Designing a nanobody against a HicA family toxin

The target is a HicA family toxin from a type II toxin-antitoxin system in Actinomycetes. The site spans parts of two helices, some strand residues and the glycine-containing loops beside them.

Target sequence: MTKRQKLLRNIRRQAKKTGVSYRETEGGRHTIVHLGIGRPVPIPRHNEIPERTTEAIYKETEEYLGKRWWKQ

Starting nanobody (VHH): EVQLVESGGGVVQPGGSLRLSCAASGFALSTYATYWYRQAAGIERELIASIYPTGKTDYADSVKGRFTISRDNSENTMYLQMNSLRAEDTGLYYCVKITEVTVSPSPYDPSGHWGQGTLVTVSS

All structures and binding effects here are computed predictions, and none is a laboratory measurement. Numbering is sequential along each chain, with no antibody scheme. Mutations are always in the binder and are made on the parent sequence, meaning the best design so far.

At the start, the binder's CDR1 lies along target residues Lys16 to Ser21. CDR2 covers the target's Val20, Ile37, Gly38 and the helix end around Glu63. Framework Leu47 also rests on target Ile37, and CDR3 Val101 meets target Ala15, Lys16 and Tyr22.

Round 1 evaluates Ala33Pro with Thr102Ser, and the result is predicted to bind far more loosely than the parent sequence. In CDR1, Ala33 makes a backbone-to-backbone hydrogen bond with target Thr18 and sits against Val20, while CDR3 Thr102 only grazes target Tyr22 and Arg23. The variant has no reliable placement. Proline lacks an amide hydrogen and restricts the backbone, so it is the likelier culprit.

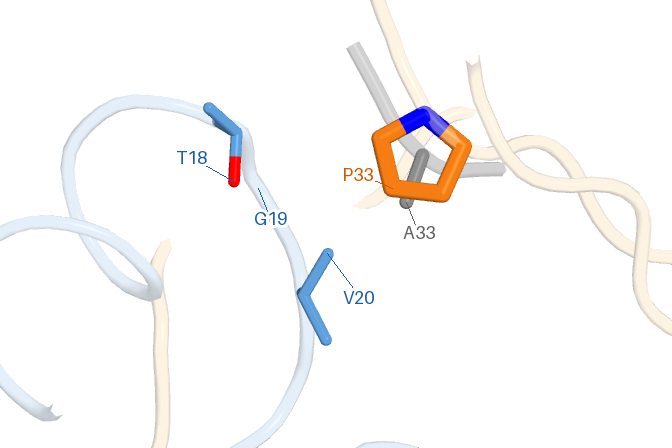
Ala33Pro near target Thr18, Gly19 and Val20, with the old side chain gray, the new one orange and target residues blue. Each close-up shows one of several predicted models, with close polar atoms joined by dashes; the description keeps to bonds found in a majority of the models.

In round 2, calculations indicate that Tyr32Leu with Val103Tyr disfavors complex formation. CDR1 Tyr32 hydrogen bonds to the target's Lys16 backbone and lies over Thr18 and Gly19, whereas CDR3 Val103 hardly reaches target Arg12 and Glu24. A leucine side chain cannot supply that bond, though the new complex is too uncertain to inspect.

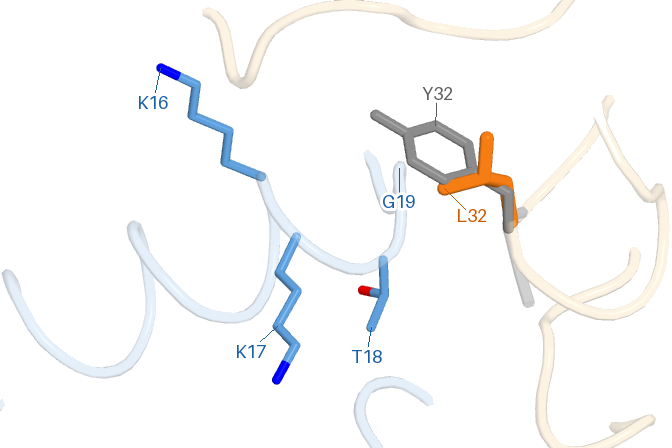
Tyr32Leu beside target Lys16 to Gly19.

Swapping in Tyr32Gly and Tyr35Trp in round 3 is expected to leave a much weaker binder. CDR1 Tyr35 hydrogen bonds to the target backbone at Gly19 and Ser21. No dependable structure emerges, but glycine removes the ring at 32, and tryptophan replaces the hydroxyl at 35 with extra bulk, so either could hurt.

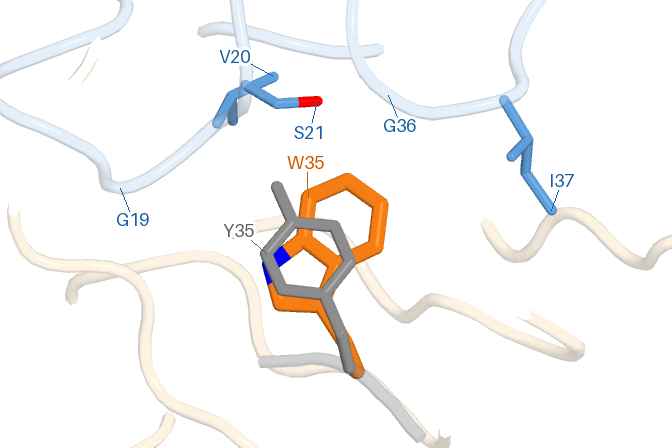
Tyr35Trp with target Gly19 to Ser21, Gly36 and Ile37.

Round 4 is Lys56Pro with Asp58Ser, both in CDR2; relative to the parent sequence, predicted binding deteriorates sharply. Lys56 leans on target Glu63 and Tyr64, and Asp58 touches target Ile37 and bonds to the Gly38 backbone. The new contacts are unresolved. Proline may distort the chain, and serine may fall short of aspartate's partner.

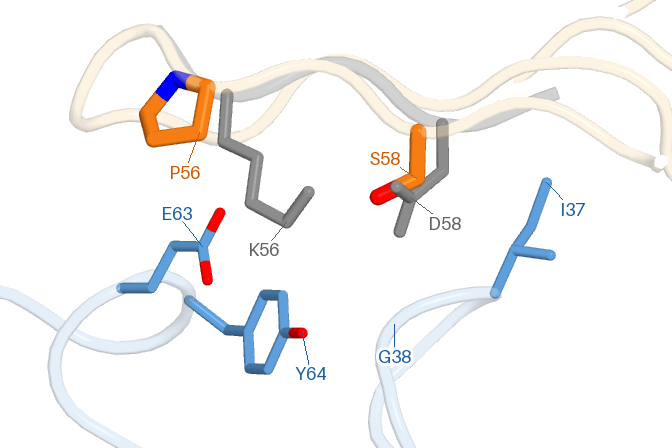
Lys56Pro and Asp58Ser with target Ile37, Gly38, Glu63 and Tyr64.

Round 5 tests Tyr32Arg with Ile98Asn, and the modelled binder is far looser than its parent, with no settled position on the target. CDR3 Ile98 only brushes target Gly19 and Ser21, but may support the binder's own packing. Arginine at 32 also risks repulsion from target Lys16 and Lys17.

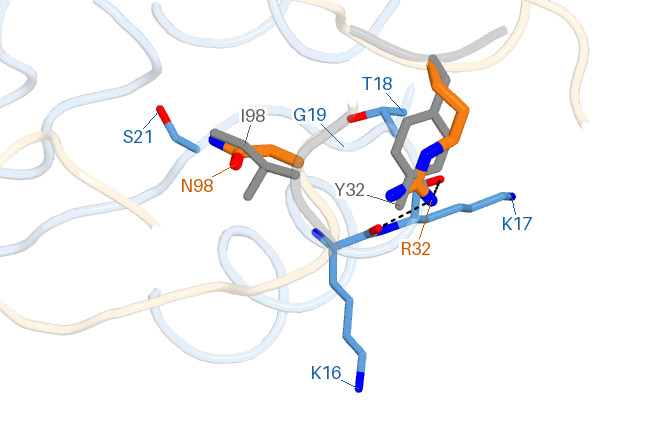
Tyr32Arg and Ile98Asn near target Lys16 to Gly19 and Ser21.

For round 6, the calculations say that Tyr32Leu alone disfavors the complex. Leucine still touches target Thr18, but loses the bond to the Lys16 backbone and the contact with Gly19. Hydrophobicity alone seems insufficient here, and this mutation could account for the decline in round 2.

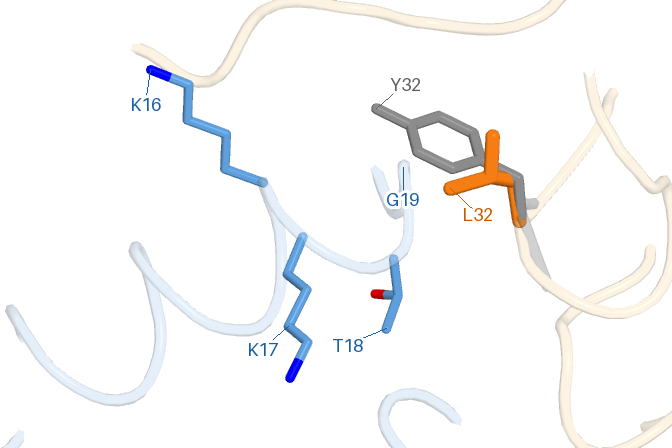
Tyr32Leu with target Lys16, Lys17, Thr18 and Gly19.

Putting in Lys56Thr in round 7 is predicted to leave an about equally good binder. Threonine trades lysine's packing against target Glu63 and Tyr64 for a hydrogen bond to the Glu63 backbone. The exchange looks even, and the parent sequence stays.

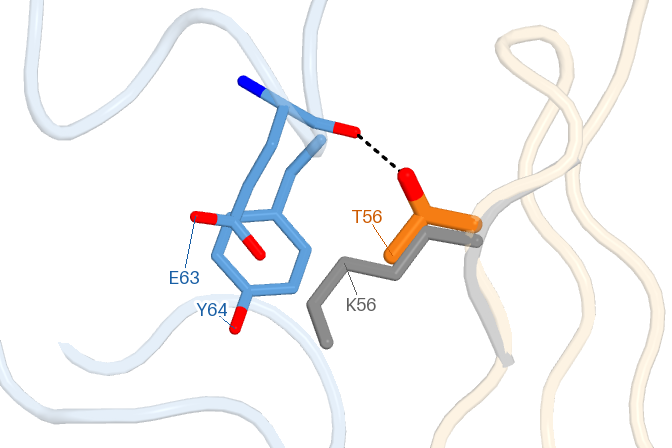
Lys56Thr beside target Glu63 and Tyr64.

Round 8 is Lys56His; computed binding is essentially unchanged. Histidine keeps both packing contacts and adds a hydrogen bond to target Glu63, with no evident benefit. Position 56 apparently doesn't need a full positive charge, although lysine is retained.

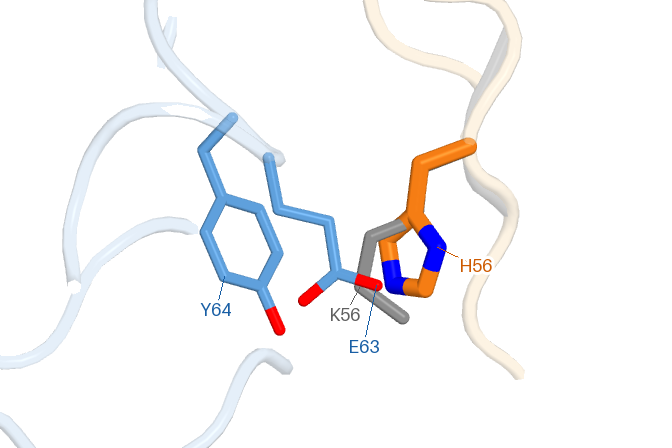
Lys56His beside target Glu63 and Tyr64.

Under evaluation in round 9 are Ala33Pro and Asp109Arg, and the predicted result is a far looser binder. CDR3 Asp109 has no lasting target contact, and the variant cannot be placed with confidence. Disrupting Ala33's backbone bond to target Thr18 is the simplest explanation, though the charge reversal may contribute.

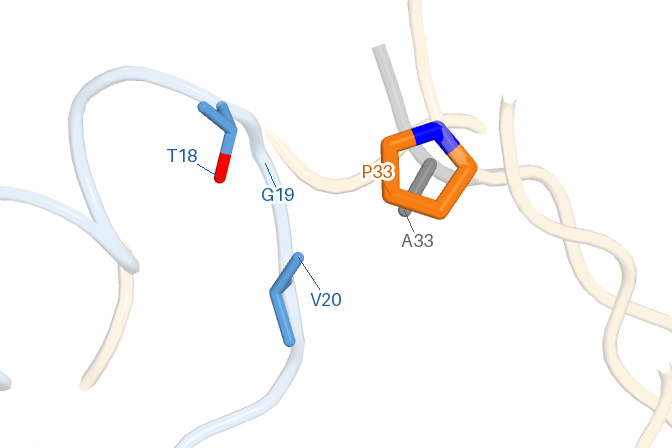
Ala33Pro next to target Thr18, Gly19 and Val20.

Modelling in round 10 indicates that Tyr35Ile with Asp58Phe strongly disfavors complex formation. The original side chains bond to the target backbone, Tyr35 at Gly19 and Ser21 and Asp58 at Gly38. The new geometry is uncertain, but neither replacement has a polar group to do that job.

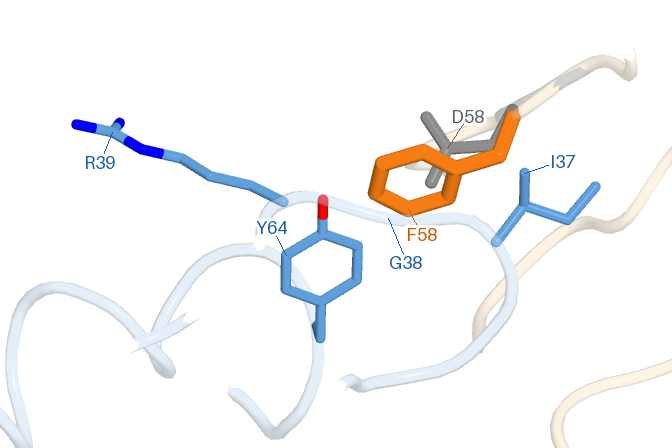
Asp58Phe, with the variant laid onto the earlier design's pose, near target Ile37, Gly38, Arg39 and Tyr64.

Swapping in Thr31Ser and Tyr32Ala in round 11 is predicted to weaken the binder. CDR1 Thr31 has only a glancing contact with target Thr18, so losing the tyrosine's ring and hydroxyl probably matters more. There is no trustworthy structure to confirm this.

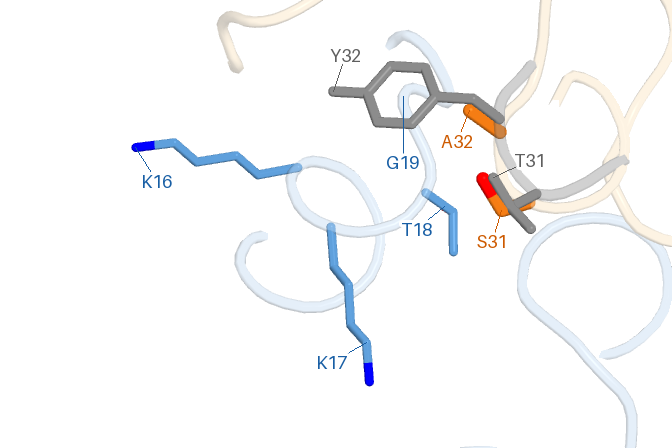
Thr31Ser and Tyr32Ala alongside target Lys16 to Gly19.

Round 12 is Thr54Asn; against the parent sequence, modelled binding deteriorates greatly. CDR2 Thr54 bonds to the target's Glu63 backbone and fits against Glu63 and Gly66 at the helix end. This single change leaves no well-defined complex. Asparagine can hydrogen bond too, so threonine's shorter reach and branched shape are probably what the site requires.

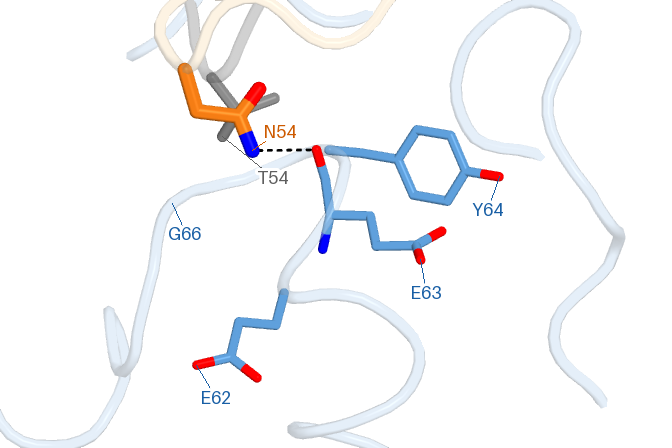
Thr54Asn among target Glu62, Glu63, Tyr64 and Gly66.

Round 13 evaluates Tyr32Gln with Ala33Pro, and the binder is computed to be far looser. The original pair holds the target from Lys16 to Val20, and the replacements give no credible arrangement. Since proline at 33 also accompanies earlier large losses, this says little about glutamine.

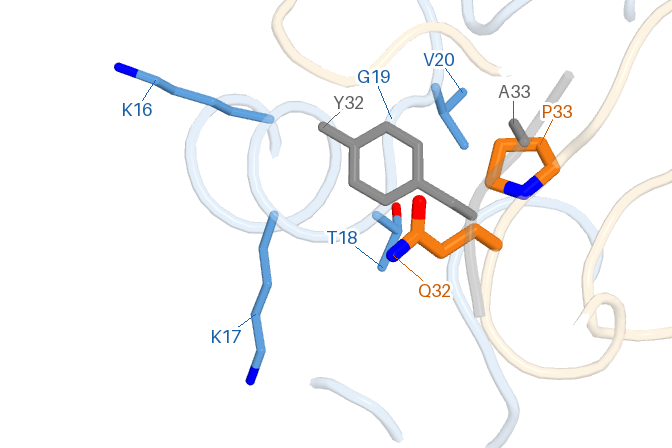
Tyr32Gln and Ala33Pro with target Lys16 to Val20.

In round 14, calculations show Tyr32Leu with Ala33Pro heavily disfavoring the complex, whose contacts cannot be read reliably. The loss exceeds that of Tyr32Leu alone, which implicates proline, presumably through the backbone pairing with target Thr18.

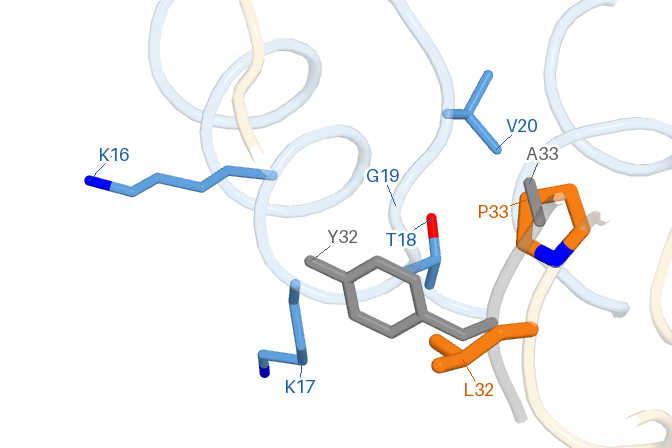
Tyr32Leu and Ala33Pro with target Lys16 to Val20.

Introducing Tyr32Leu and Ile98Thr in round 15 is expected to leave a much weaker binder. Again the placement is doubtful and the loss exceeds that of Tyr32Leu alone. Ile98's faint contacts with target Gly19 and Ser21 don't explain the difference, but together with round 5 it suggests that a small polar residue suits position 98 poorly.

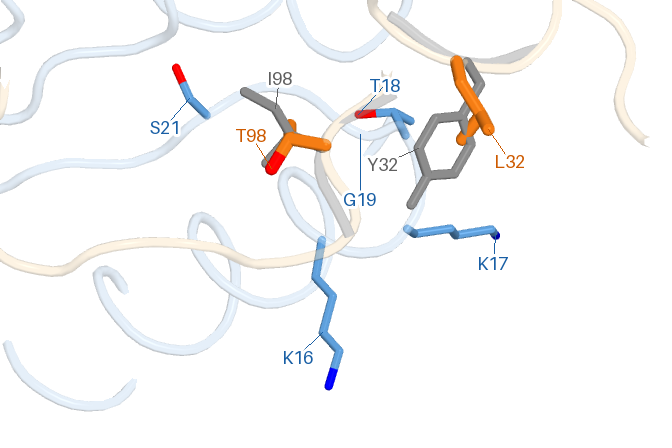
Tyr32Leu and Ile98Thr near target Lys16 to Gly19 and Ser21.

Round 16 is Pro53Ile; relative to the parent sequence, predicted binding improves greatly. In CDR2, proline touches only target Thr18, while isoleucine keeps that contact and extends to Leu65 and Gly66. The larger hydrophobic side chain appears to bridge the ends of the two target helices, and removing proline may also relax the loop. This variant becomes the parent sequence.

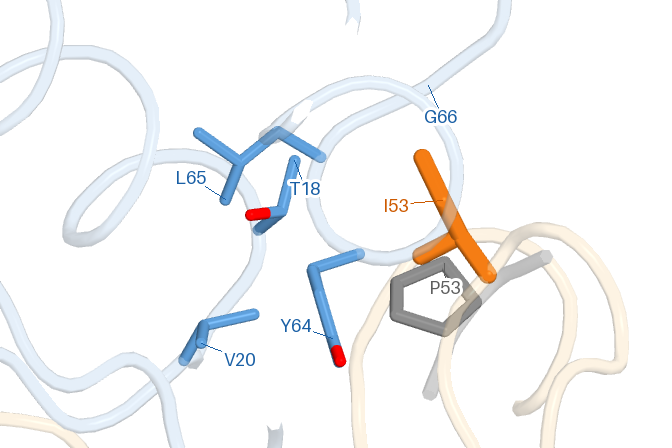
Pro53Ile among target Thr18, Val20, Tyr64, Leu65 and Gly66.

Round 17 tests Tyr32Gln with Ser50Gln, and the result is predicted to bind more tightly than the parent sequence. In that parent, Tyr32 still covers target Thr18 and Gly19 but no longer bonds to Lys16. Gln32 gives up that packing and bonds to the target's Lys17 backbone. In CDR2, Ser50 scarcely reaches target Ile37, whereas Gln50 lies against target Gly36 and Ile37 and bonds to the Ile37 backbone. Nearby, binder Tyr52 switches its hydrogen bonding from the backbone of target Ile37 to that of Leu35 and Gly38. Glutamine's long, flexible amide seems suited to reaching exposed backbone, though neither mutation can be credited separately. Both carry forward.

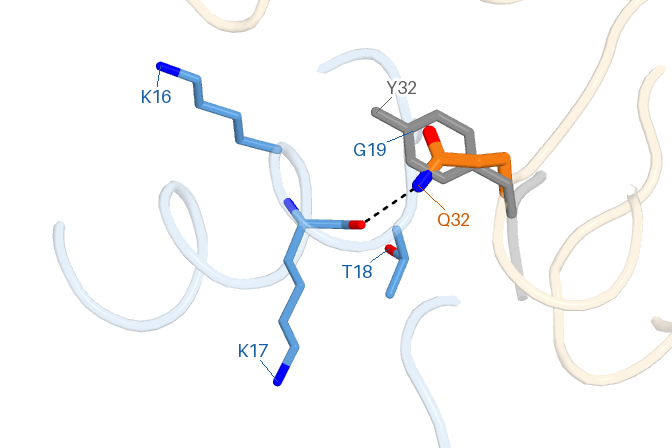
Tyr32Gln beside target Lys16 to Gly19.

For round 18, calculations indicate that Ile98Leu with Asp109Asn favors complex formation. Leu98 settles against target Ser21, which isoleucine only skims, and position 109 has no stable target contact before or after. Leucine's different branching may fit better, but an indirect effect of removing the charge at 109 is also possible. Both join the parent sequence.

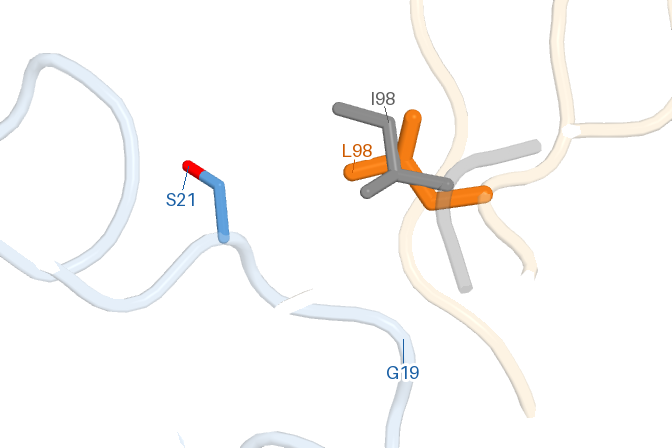
Ile98Leu near target Gly19 and Ser21.

Swapping in Tyr35Gly and Tyr52Ile in round 19 leaves a far weaker binder in the prediction. Tyr35 bonds to the target backbone at Gly19 and Ser21, and Tyr52 does so at Leu35 and Gly38 while resting on target Val20 and Tyr64. No convincing complex remains, plausibly because both rings and both hydroxyls are gone. Neither mutation is kept.

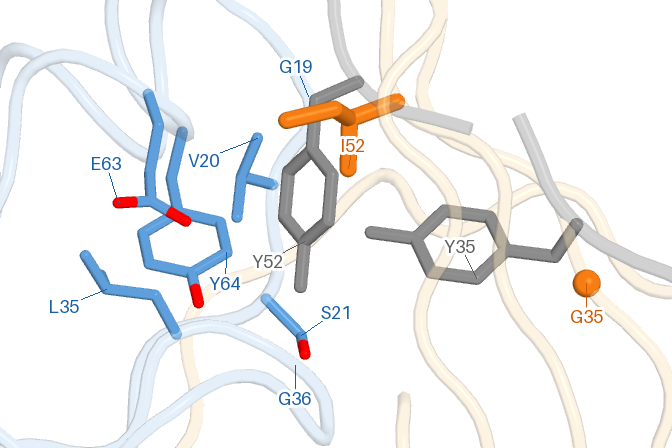
Tyr35Gly and Tyr52Ile with target Gly19 to Ser21, Leu35, Gly36, Glu63 and Tyr64.

The best design overall is the one from round 18, carrying Tyr32Gln, Ser50Gln, Pro53Ile, Ile98Leu and Asp109Asn. It is predicted to bind far better than the start, and its interface is modelled with confidence.

Final sequence: EVQLVESGGGVVQPGGSLRLSCAASGFALSTQATYWYRQAAGIERELIAQIYITGKTDYADSVKGRFTISRDNSENTMYLQMNSLRAEDTGLYYCVKLTEVTVSPSPYNPSGHWGQGTLVTVSS

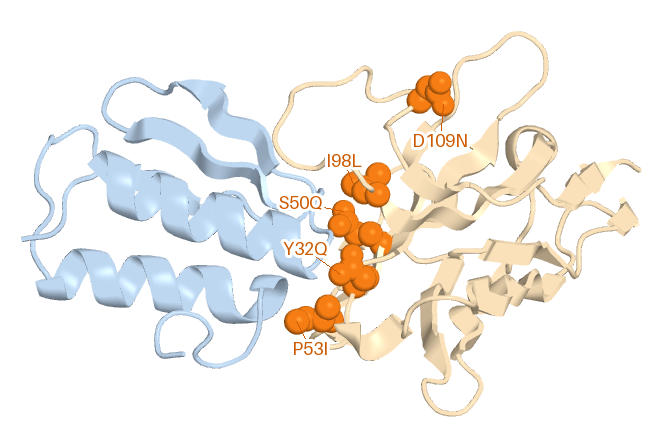
The whole final complex, with the target pale blue, the binder pale orange and side chains that differ from the start as orange spheres.

For this target, the predictions favor a binder that hydrogen bonds to exposed backbone and packs closely around those bonds. In CDR1, that means Ala33 pairing with target Thr18, Tyr35 reaching target Gly19 and Ser21, and a neutral hydrogen-bonding residue at 32. In CDR2, they favor hydrophobic isoleucine at 53 against target Thr18 and Leu65, and threonine at 54 by target Glu63. Binder Gln50, Tyr52 and Asp58 supply polar groups to the target's Leu35 to Gly38 stretch, with framework Leu47 alongside. In CDR3, aliphatic Leu98 meets target Ser21, and Val101 pairs backbone to backbone with target Tyr22. The evidence for Gln32 with Gln50, and for Leu98 with Asn109, applies to each pair as a whole.

Binder position 56 is permissive, accepting lysine, threonine or histidine. The predictions argue most directly against proline at 33, asparagine at 54, leucine at 32 and threonine at 98. Combined mutations also suggest keeping the binder's Tyr35, Tyr52 and Asp58 in place and avoiding proline at 56.